Interviewer: A phenylalanine on one of the target's helices sits at the heart of this site. The target is a LytR/AlgR family response regulator transcription factor from Eubacteriales, and the binder is a nanobody.

The target sequence is: MIEIAVCDDDKFTVNYIVNTLTHISKKNNLYINIHTFTSGMEFISNYNPSKSYDIIFLDILLDSLNGIDIAKHIRENNDITKIIFISSSSEYILDGYDVEASNYLIKPLDYEKLNKVFIKAIKSLYNTNSKLLKINQGSKTITLPLSKVLYFEVYNRKVIAILDNSTIEFYSRLSDIEVLISNYNFVRCHRSYLVNVCKISQLSSSEITLNNFAKIPIGKKYINNVENAFFKFIDSI

The starting nanobody is: QLQLVESGGGLVQAGGSMRLSCAASRNIEDFVMGWHRQAPGKQRELVAKIFRRFTDYADSVKGRFTISRDNTKNTVYLQMNSLKVEDTAVYYCAAAEGLTGAKYWGQGTQVTVSS

Computed backbone of the complex, before any changes:
């Protein structure tokens, strides 16, 4: 699930961004959750660096706060969230660079501009993402760095996470894990396997070879989804 | 292991058409094949890619360029129509087996679009 914030005091702009991102996400089989804010004060009062967003669409000229100042606050908390600025003018581009913005959009927005910027931000998340998956097991919380996971396997009502040098098992359904992490370069390839696309070294019509030389079967009904996921992430061959 | 040889580049007038070919030394079915280009003073960019029935294009070439493949000849094509001066670049064929698998590049072929 990709967590997205949209902050703009113009309700029409907020609605346009939400509808457009929803359409793009459906077209690209992405699972997104969008949080909307119509003032800078509302955004700041809800901001928590421990539960940071993956992507923030942030208007620069808000009625009570400057979006550049909000971005500075985010960076002061060592938050590496992808920030995409929205503005009616180009005059703040250098300021956006100074706060390490991912992109800068000039109003009026359209589908093509939003699609390009959004997909680029998504790809950047997958390349540099240190996302931690948290799994509650009674009084314990298991924390998994997704970039280190090769695949998940089902065994005897448990899920086993396979990492390069270790395994971690926990009580869950593979389908529940699949929903939680499907936007983080994982694809279901078999009723019993969920694979990190970033760890694929070879893909045949029946089998996935991973970086650790493990060979994972591809179930008949999963092949189209596996091929699509693989294709979408081979961007810089 | 995999050799890629581009052909078909040259000089063409704006509005014209050209087809690039990339011959591979062996079967390419399990590879994501692509065309990249590098204009003078710019970074190399993906133009188009193909994997089995899936294709994708850079926004700047959608509707004008078409990528295709012939598995019996181990060849990938880039049909370029309605060429613009800004399409002038060295075009490279590329192949990849995975994100961490082997990557292969051709030597490149020059495309020059004159006004």
């Amino acid at each position: 699930m990709i967590e997205i914030a949209v902050c703009d005091d113009d309700k029409f702009t907020v609605n346009y961004i939400v509808n457009t991102l929803t359409h793009i996400s459906k077209k690209n089989n992405l699972y997104i959750n969008i949080h909307t804010f119509t003032s800078g004060m509302e955004f700041i009062s809800n901001y928590n660096p421990s539960k940071s967003y993956d992507i923030i669409f942030l208007d620069i000229l808000l009625d009570s706060l400057n979006g550049i100042d909000i971005a500075k606050h985010i960076r002061e908390n060592n938050d590496i969230t992808k920030i995409i600025f929205i503005s009616s003018s180009s005059e703040y581009i250098l300021d956006g660079y100074d706060v390490e913005a991912s992109n800068y959009l000039i109003k009026p927005l359209d589908y093509e501009k939003l699609n390009k910027v959004f997909i680029k931000a998504i790809k950047s998340l997958y390349n540099t993402n240190s996302k931690l998956l948290k799994i509650n097991q009674g009084s314990k919380t298991i924390t998994l760095p997704l970039s280190k996971v090769l695949y998940f396997e089902v065994y005897n009502r448990k899920v086993i996470a396979i990492l390069d040098n270790s395994t971690i098992e926990f009580y869950s359904r593979l389908s529940d894990i699949e929903v939680l992490i499907s936007n983080y370069n994982f694809v279901r390839c078999h009723r019993s396997y969920l694979v990190n696309v970033c760890k694929i070294s070879q893909l045949s019509s029946s089998e996935i070879t991973l970086n650790n030389f493990a060979k994972i079967p591809i179930g008949k009904k999963y092949i189209n989804n596996v091929e699509n996921a693989f294709f979408k992430f081979i961007d810089s061959i | 292991q995999l050799q890629l040889v581009e052909s078909g580049g040259g000089l063409v007038q704006a509005g014209g058409s050209m087809r690039l070919s990339c011959a591979a030394s062996r079967n390419i079915e399990d590879f994501v094949m692509g065309w990249h280009r590098q204009a003078p003073g710019k970074q190399r960019e993906l133009v188009a890619k193909i994997f089995r029935r899936f294709t994708d294009y850079a926004d700047s070439v959608k509707g004008r360029f078409t990528i295709s493949r012939d598995n019996t000849k181990n060849t990938v094509y880039l049909q370029m129509n309605s060429l613009k001066v800004e399409d002038t670049a060295v075009y490279y064929c590329a192949a990849a087996e995975g994100l961490t698998g082997a990557k292969y590049w051709g030597q490149g072929t020059q495309v020059t679009v004159s006004s």

How do they meet?

Designer: Every structure here is a prediction, and every binding outcome is inferred from one rather than measured. Numbering is sequential along each chain, with no antibody scheme. That phenylalanine is target F231, surrounded by the nanobody's V32 in CDR1 and K49, F51, F54 and D56 in CDR2. Nearby, binder R52 and R53 form salt bridges with target E227.

Interviewer: What happens when the nanobody takes F54V and T100L?

Designer: The pair is predicted to be severely damaging. F54 lies against target E227, N228 and F231, while T100 in CDR3 hydrogen-bonds to target N211. Valine has less reach and leucine has no hydroxyl, so either could matter, but this design cannot be placed reliably on the target.

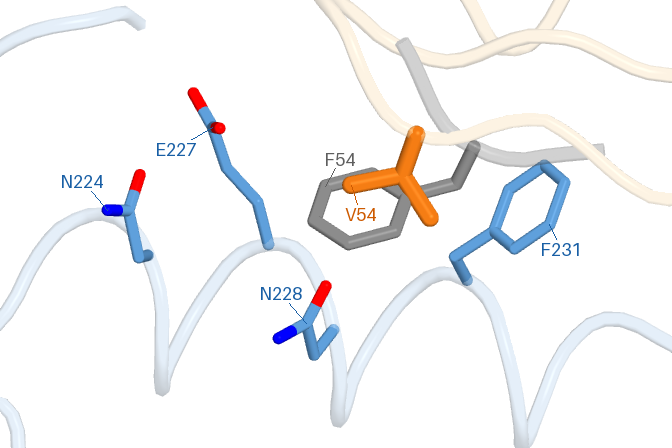
F54V beside target N224, E227, N228 and F231, with the old side chain gray, the new one orange and target residues blue. Dashes in these pictures mark polar contacts in a single prediction; a bond that most other predictions lack is treated as absent in the text.

Interviewer: What about G34W with R52L?

Designer: Predicted affinity is far lower. G34 in CDR1 only grazes target I237, and tryptophan may be too bulky there. Leucine cannot replace the salt bridge from R52 to target E227. With no dependable model of the complex, both explanations are guesses.

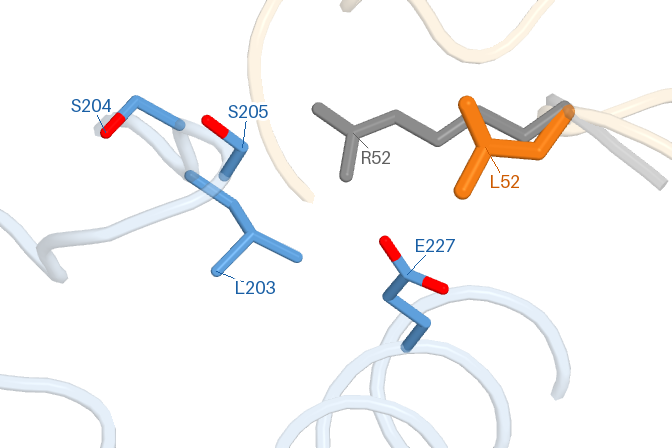
R52L overlaid on the earlier pose, near target L203, S204, S205 and E227.

Interviewer: And R52N with F54D?

Designer: This design is predicted to bind much more weakly. Its position is uncertain, but removing a positive charge and adding a negative one near target E227 plausibly creates repulsion. The starting sequence remains the working design.

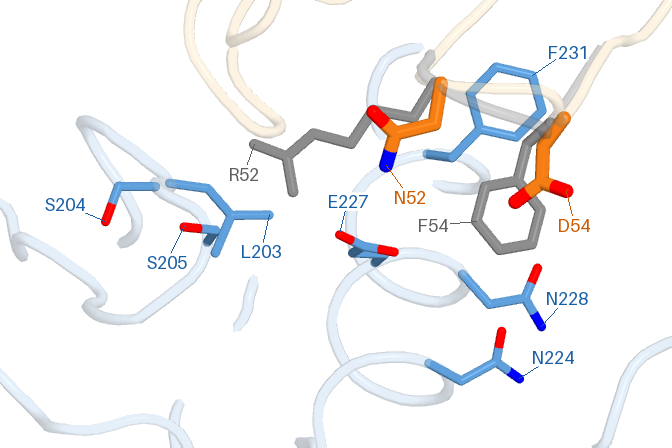
R52N and F54D overlaid on the earlier pose, near target L203, E227, N228 and F231.

Interviewer: How do F54L and E97L fare?

Designer: They are predicted to be advantageous, and both enter the working design. L54 rests against target E227, N228 and F231 just as phenylalanine does, so those contacts need no aromatic ring. In CDR3, L97 keeps the glutamate's contact with target Q202. The unchanged partners do not explain the gain.

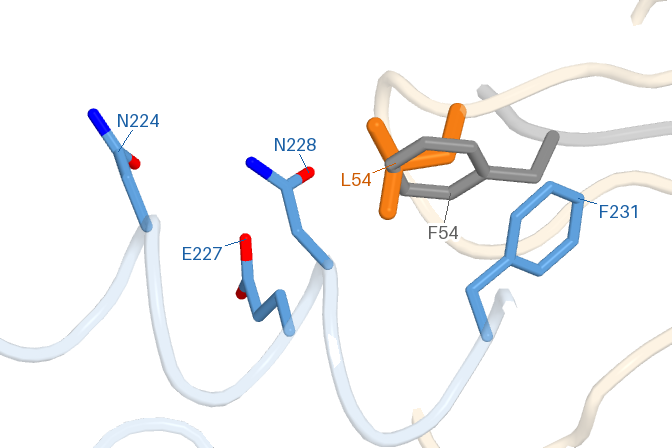
F54L beside target N224, E227, N228 and F231.

Interviewer: What do L97S and T100E do?

Designer: Predicted affinity is higher, so both are kept. S97 trades leucine's contact with target Q202 for a hydrogen bond to the backbone of S201. E100 hydrogen-bonds to target N211, which T100 by now only brushes. These polar contacts may outweigh binder K103 losing touch with target I237, though neither mutation can be credited alone.

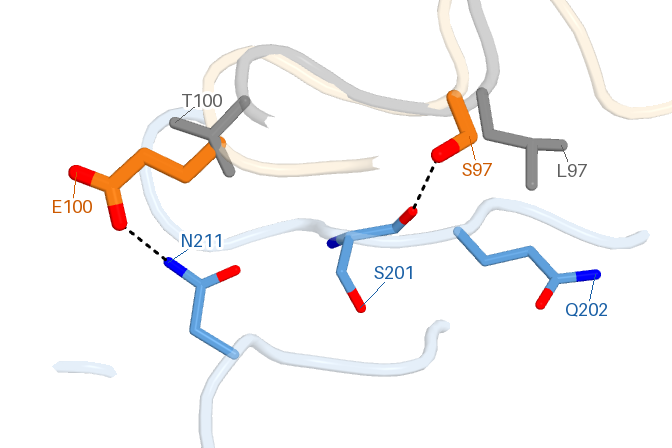
L97S and T100E beside target S201, Q202 and N211.

Interviewer: What comes of S97E with L99P?

Designer: The design is predicted to bind more weakly. P99 in CDR3 keeps leucine's contact with target F233 and adds C198. However, E97 gives up serine's hydrogen bond and only skims the surface. Hydrogen bonds from binder D30 to target Q202 and from binder E100 to target N211 also vanish, which may account for the decline.

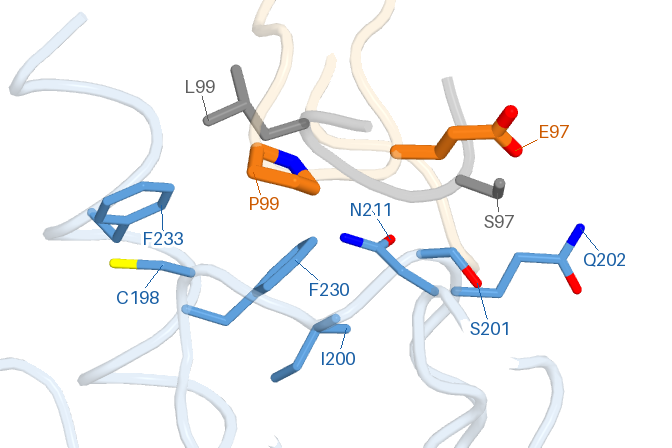
S97E and L99P among target C198, S201, Q202, N211 and F233.

Interviewer: Suppose S97E and L99P come with D30N and F31Y in CDR1?

Designer: That combination is also predicted to be damaging. N30 loses the aspartate's hydrogen bond to target Q202, and neither ring at position 31 holds a lasting contact. P99 meets target I200 and F233, but the hydrogen bonds to target S201 and N211 disappear again. The working design stands.

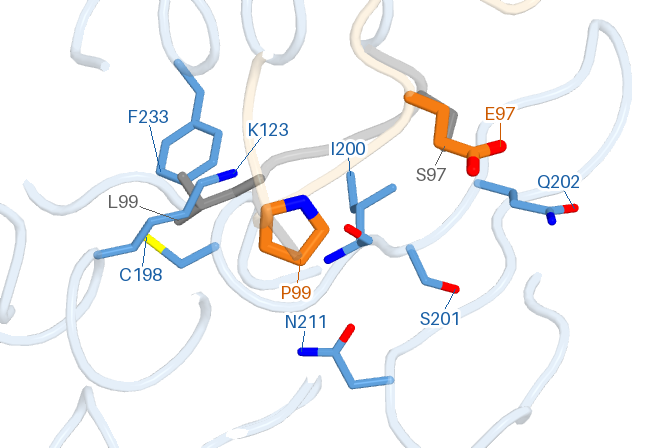
S97E and L99P near target I200, S201, N211 and F233, with the old binder overlaid on the new pose.

Interviewer: What does R52S do alone?

Designer: Predicted affinity is much lower. In the working design, R52 both pairs with target E227 and hydrogen-bonds to the backbone of target L203. Serine manages a hydrogen bond to E227 but loses the rest. Since this mutation is isolated, it suggests that arginine's charge and reach matter here.

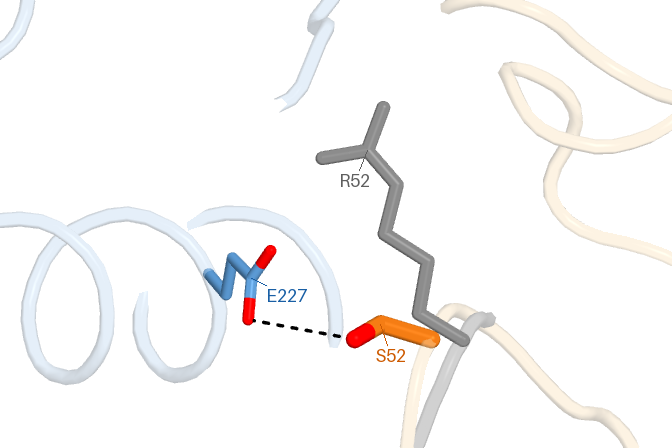
R52S beside target E227, with the old binder overlaid on the new pose.

Interviewer: And D30Q with R52G?

Designer: Together they are predicted to be strongly damaging. Q30 preserves the hydrogen bond to target Q202, though not the contact with S204, while G52 has no stable partner. The missing arginine is the likelier cause, given the R52S result.

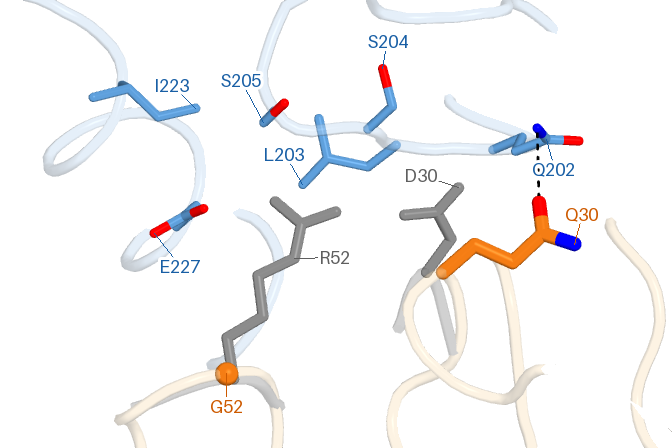
D30Q and R52G near target Q202, L203, S204 and E227.

Interviewer: How about F31Y, V32L, F51Y and L54F together?

Designer: This design is predicted to bind far more weakly. Binder F31 has no regular partner, but V32, F51 and L54 all press on target F231, and V32 and F51 also meet target F230. Extra bulk or a hydroxyl might disrupt that hydrophobic cluster. No trustworthy arrangement emerges, so the cause stays open.

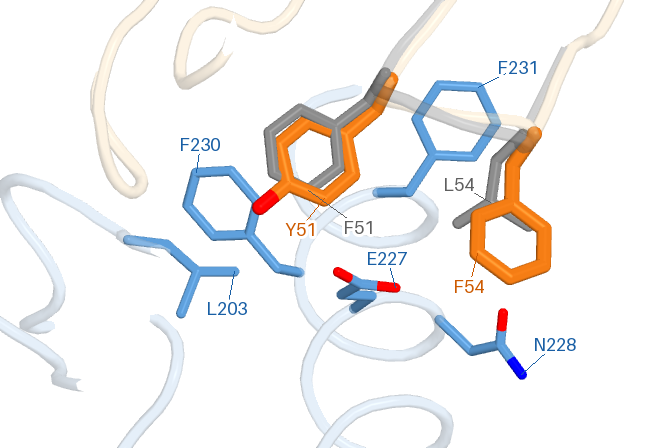
F51Y and L54F overlaid on the earlier pose, near target L203, E227, N228, F230 and F231.

Interviewer: What follows from V32W and R53T?

Designer: Predicted affinity is sharply lower. V32 nestles against target F230, F231 and I234, where tryptophan may not fit. Threonine cannot reproduce the salt bridge from R53 to target E227 and may miss its other partner, N224. The new contacts are too uncertain to read.

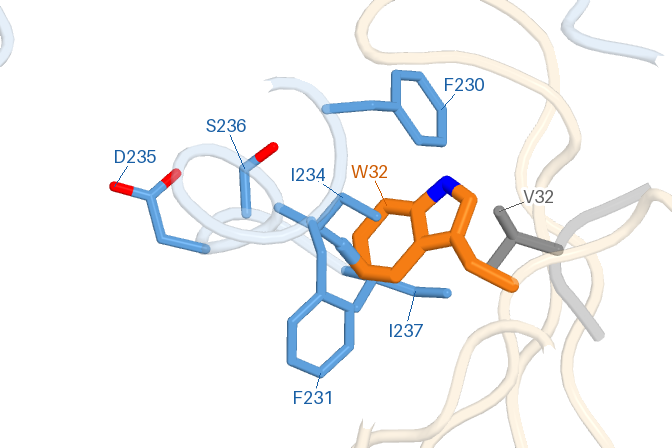
V32W beside target F230, F231, I234 and D235.

Interviewer: What about E29D, S97E, L99P and K103R?

Designer: This set is predicted to bind more tightly and becomes the working design. Where L99 meets only target F233, P99 now sits among C198, I200, F230, F233 and I234. R103 in CDR3 forms a salt bridge with target D235, where lysine has no steady partner. Binder E100 gains a backbone-to-backbone hydrogen bond with target I200 and contacts with K199 and S201. Position 29 stays off the interface, and the hydrogen bonds to target S201, Q202 and N211 are lost.

Interviewer: Why does that differ from S97E and L99P alone?

Designer: The difference lies in E29D, K103R or both. Perhaps the new salt bridge helps CDR3 settle with proline's ring in the hydrophobic patch, but no design separates the two.

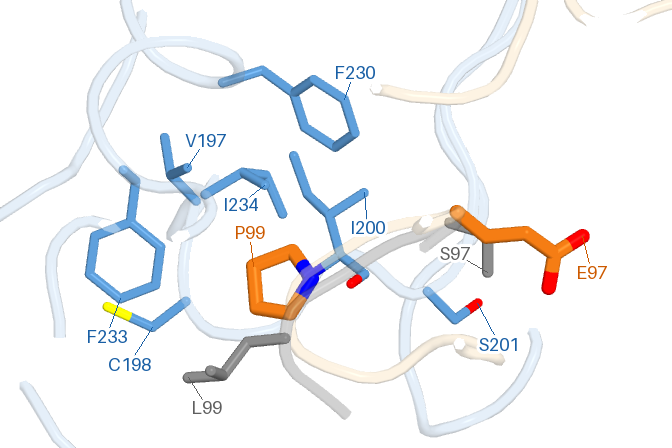
S97E and L99P among target C198, I200, S201, F230, F233 and I234.

Interviewer: What is the effect of A96V?

Designer: It is predicted to be advantageous and is carried forward. Alanine at this CDR3 position scarcely reaches target I234, whereas valine sits against it. The gain belongs to this mutation, probably through better hydrophobic packing, even though binder D30 loses contact with target S204.

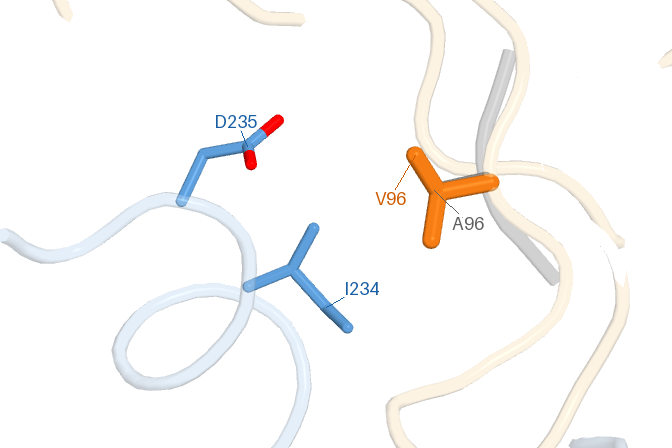
A96V beside target I234 and D235.

Interviewer: And V32I with R53L?

Designer: Predicted affinity is far lower. I32 keeps valine's partners, target F230, F231 and I234. L53, though, loses the arginine's salt bridge to target E227, hydrogen bond to N228 and contact with N224. Binder K49 swaps a hydrogen bond to target I234 for a salt bridge with D235, and CDR3 loses some packing. Losing R53 seems the likelier cause, but V32I may contribute.

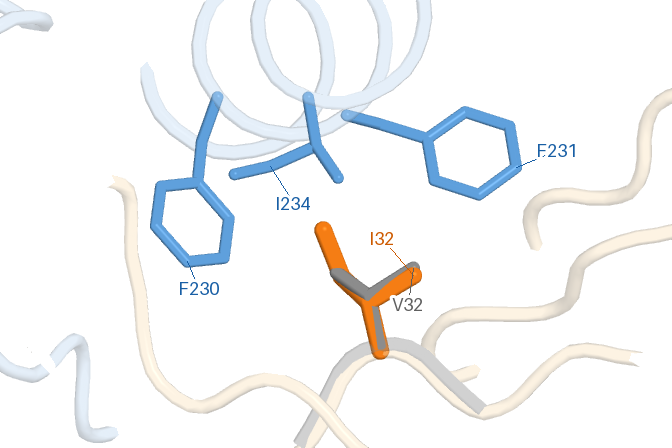
V32I beside target F230, F231 and I234, with the old binder overlaid on the new pose.

Interviewer: How do F51Y, R52N, L54F and P99L turn out?

Designer: They are predicted to be highly damaging. They alter both F51 and L54 against target F231, remove the R52 salt bridge and replace the proline beside target F233. The complex cannot be modelled with confidence, so the blame cannot be divided.

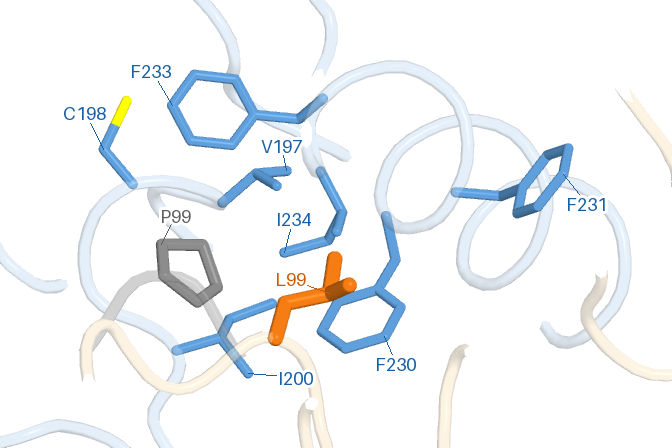
P99L overlaid on the earlier pose, near target C198, I200, F230, F233 and I234.

Interviewer: Which design is best overall?

Designer: The working design after A96V, which is predicted to bind far more tightly than the start. It carries E29D, F54L, A96V, L99P, T100E and K103R, with position 97 back at its original glutamate.

Its sequence is: QLQLVESGGGLVQAGGSMRLSCAASRNIDDFVMGWHRQAPGKQRELVAKIFRRLTDYADSVKGRFTISRDNTKNTVYLQMNSLKVEDTAVYYCAAVEGPEGARYWGQGTQVTVSS

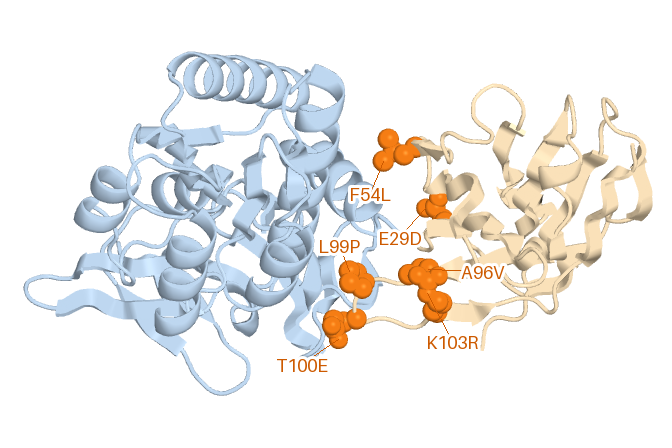
The whole final complex, with the target pale blue, the binder pale orange and side chains that differ from the start as orange spheres.

Interviewer: So what does this target want from a binder?

Designer: The predictions favor a hydrophobic center with charged partners around it. Binder V32, F51 and L54 cover target F231 and its neighbors, V96 reaches target I234, and K49 hydrogen-bonds to the target's backbone. Arginines at binder positions 52 and 53 pair with target E227, with the cleanest evidence for R52. In CDR3, E100 lies along target K199 to S201, P99 fills the patch around target F233, and R103 pairs with target D235. Introducing that proline is favored only in the design that also brings D29 and R103.

The predictions argue against replacing either CDR2 arginine. They also disfavor larger side chains at binder position 32, tryptophan at 34, tyrosine at 51, and valine or aspartate at 54, though each of those appears only alongside other mutations.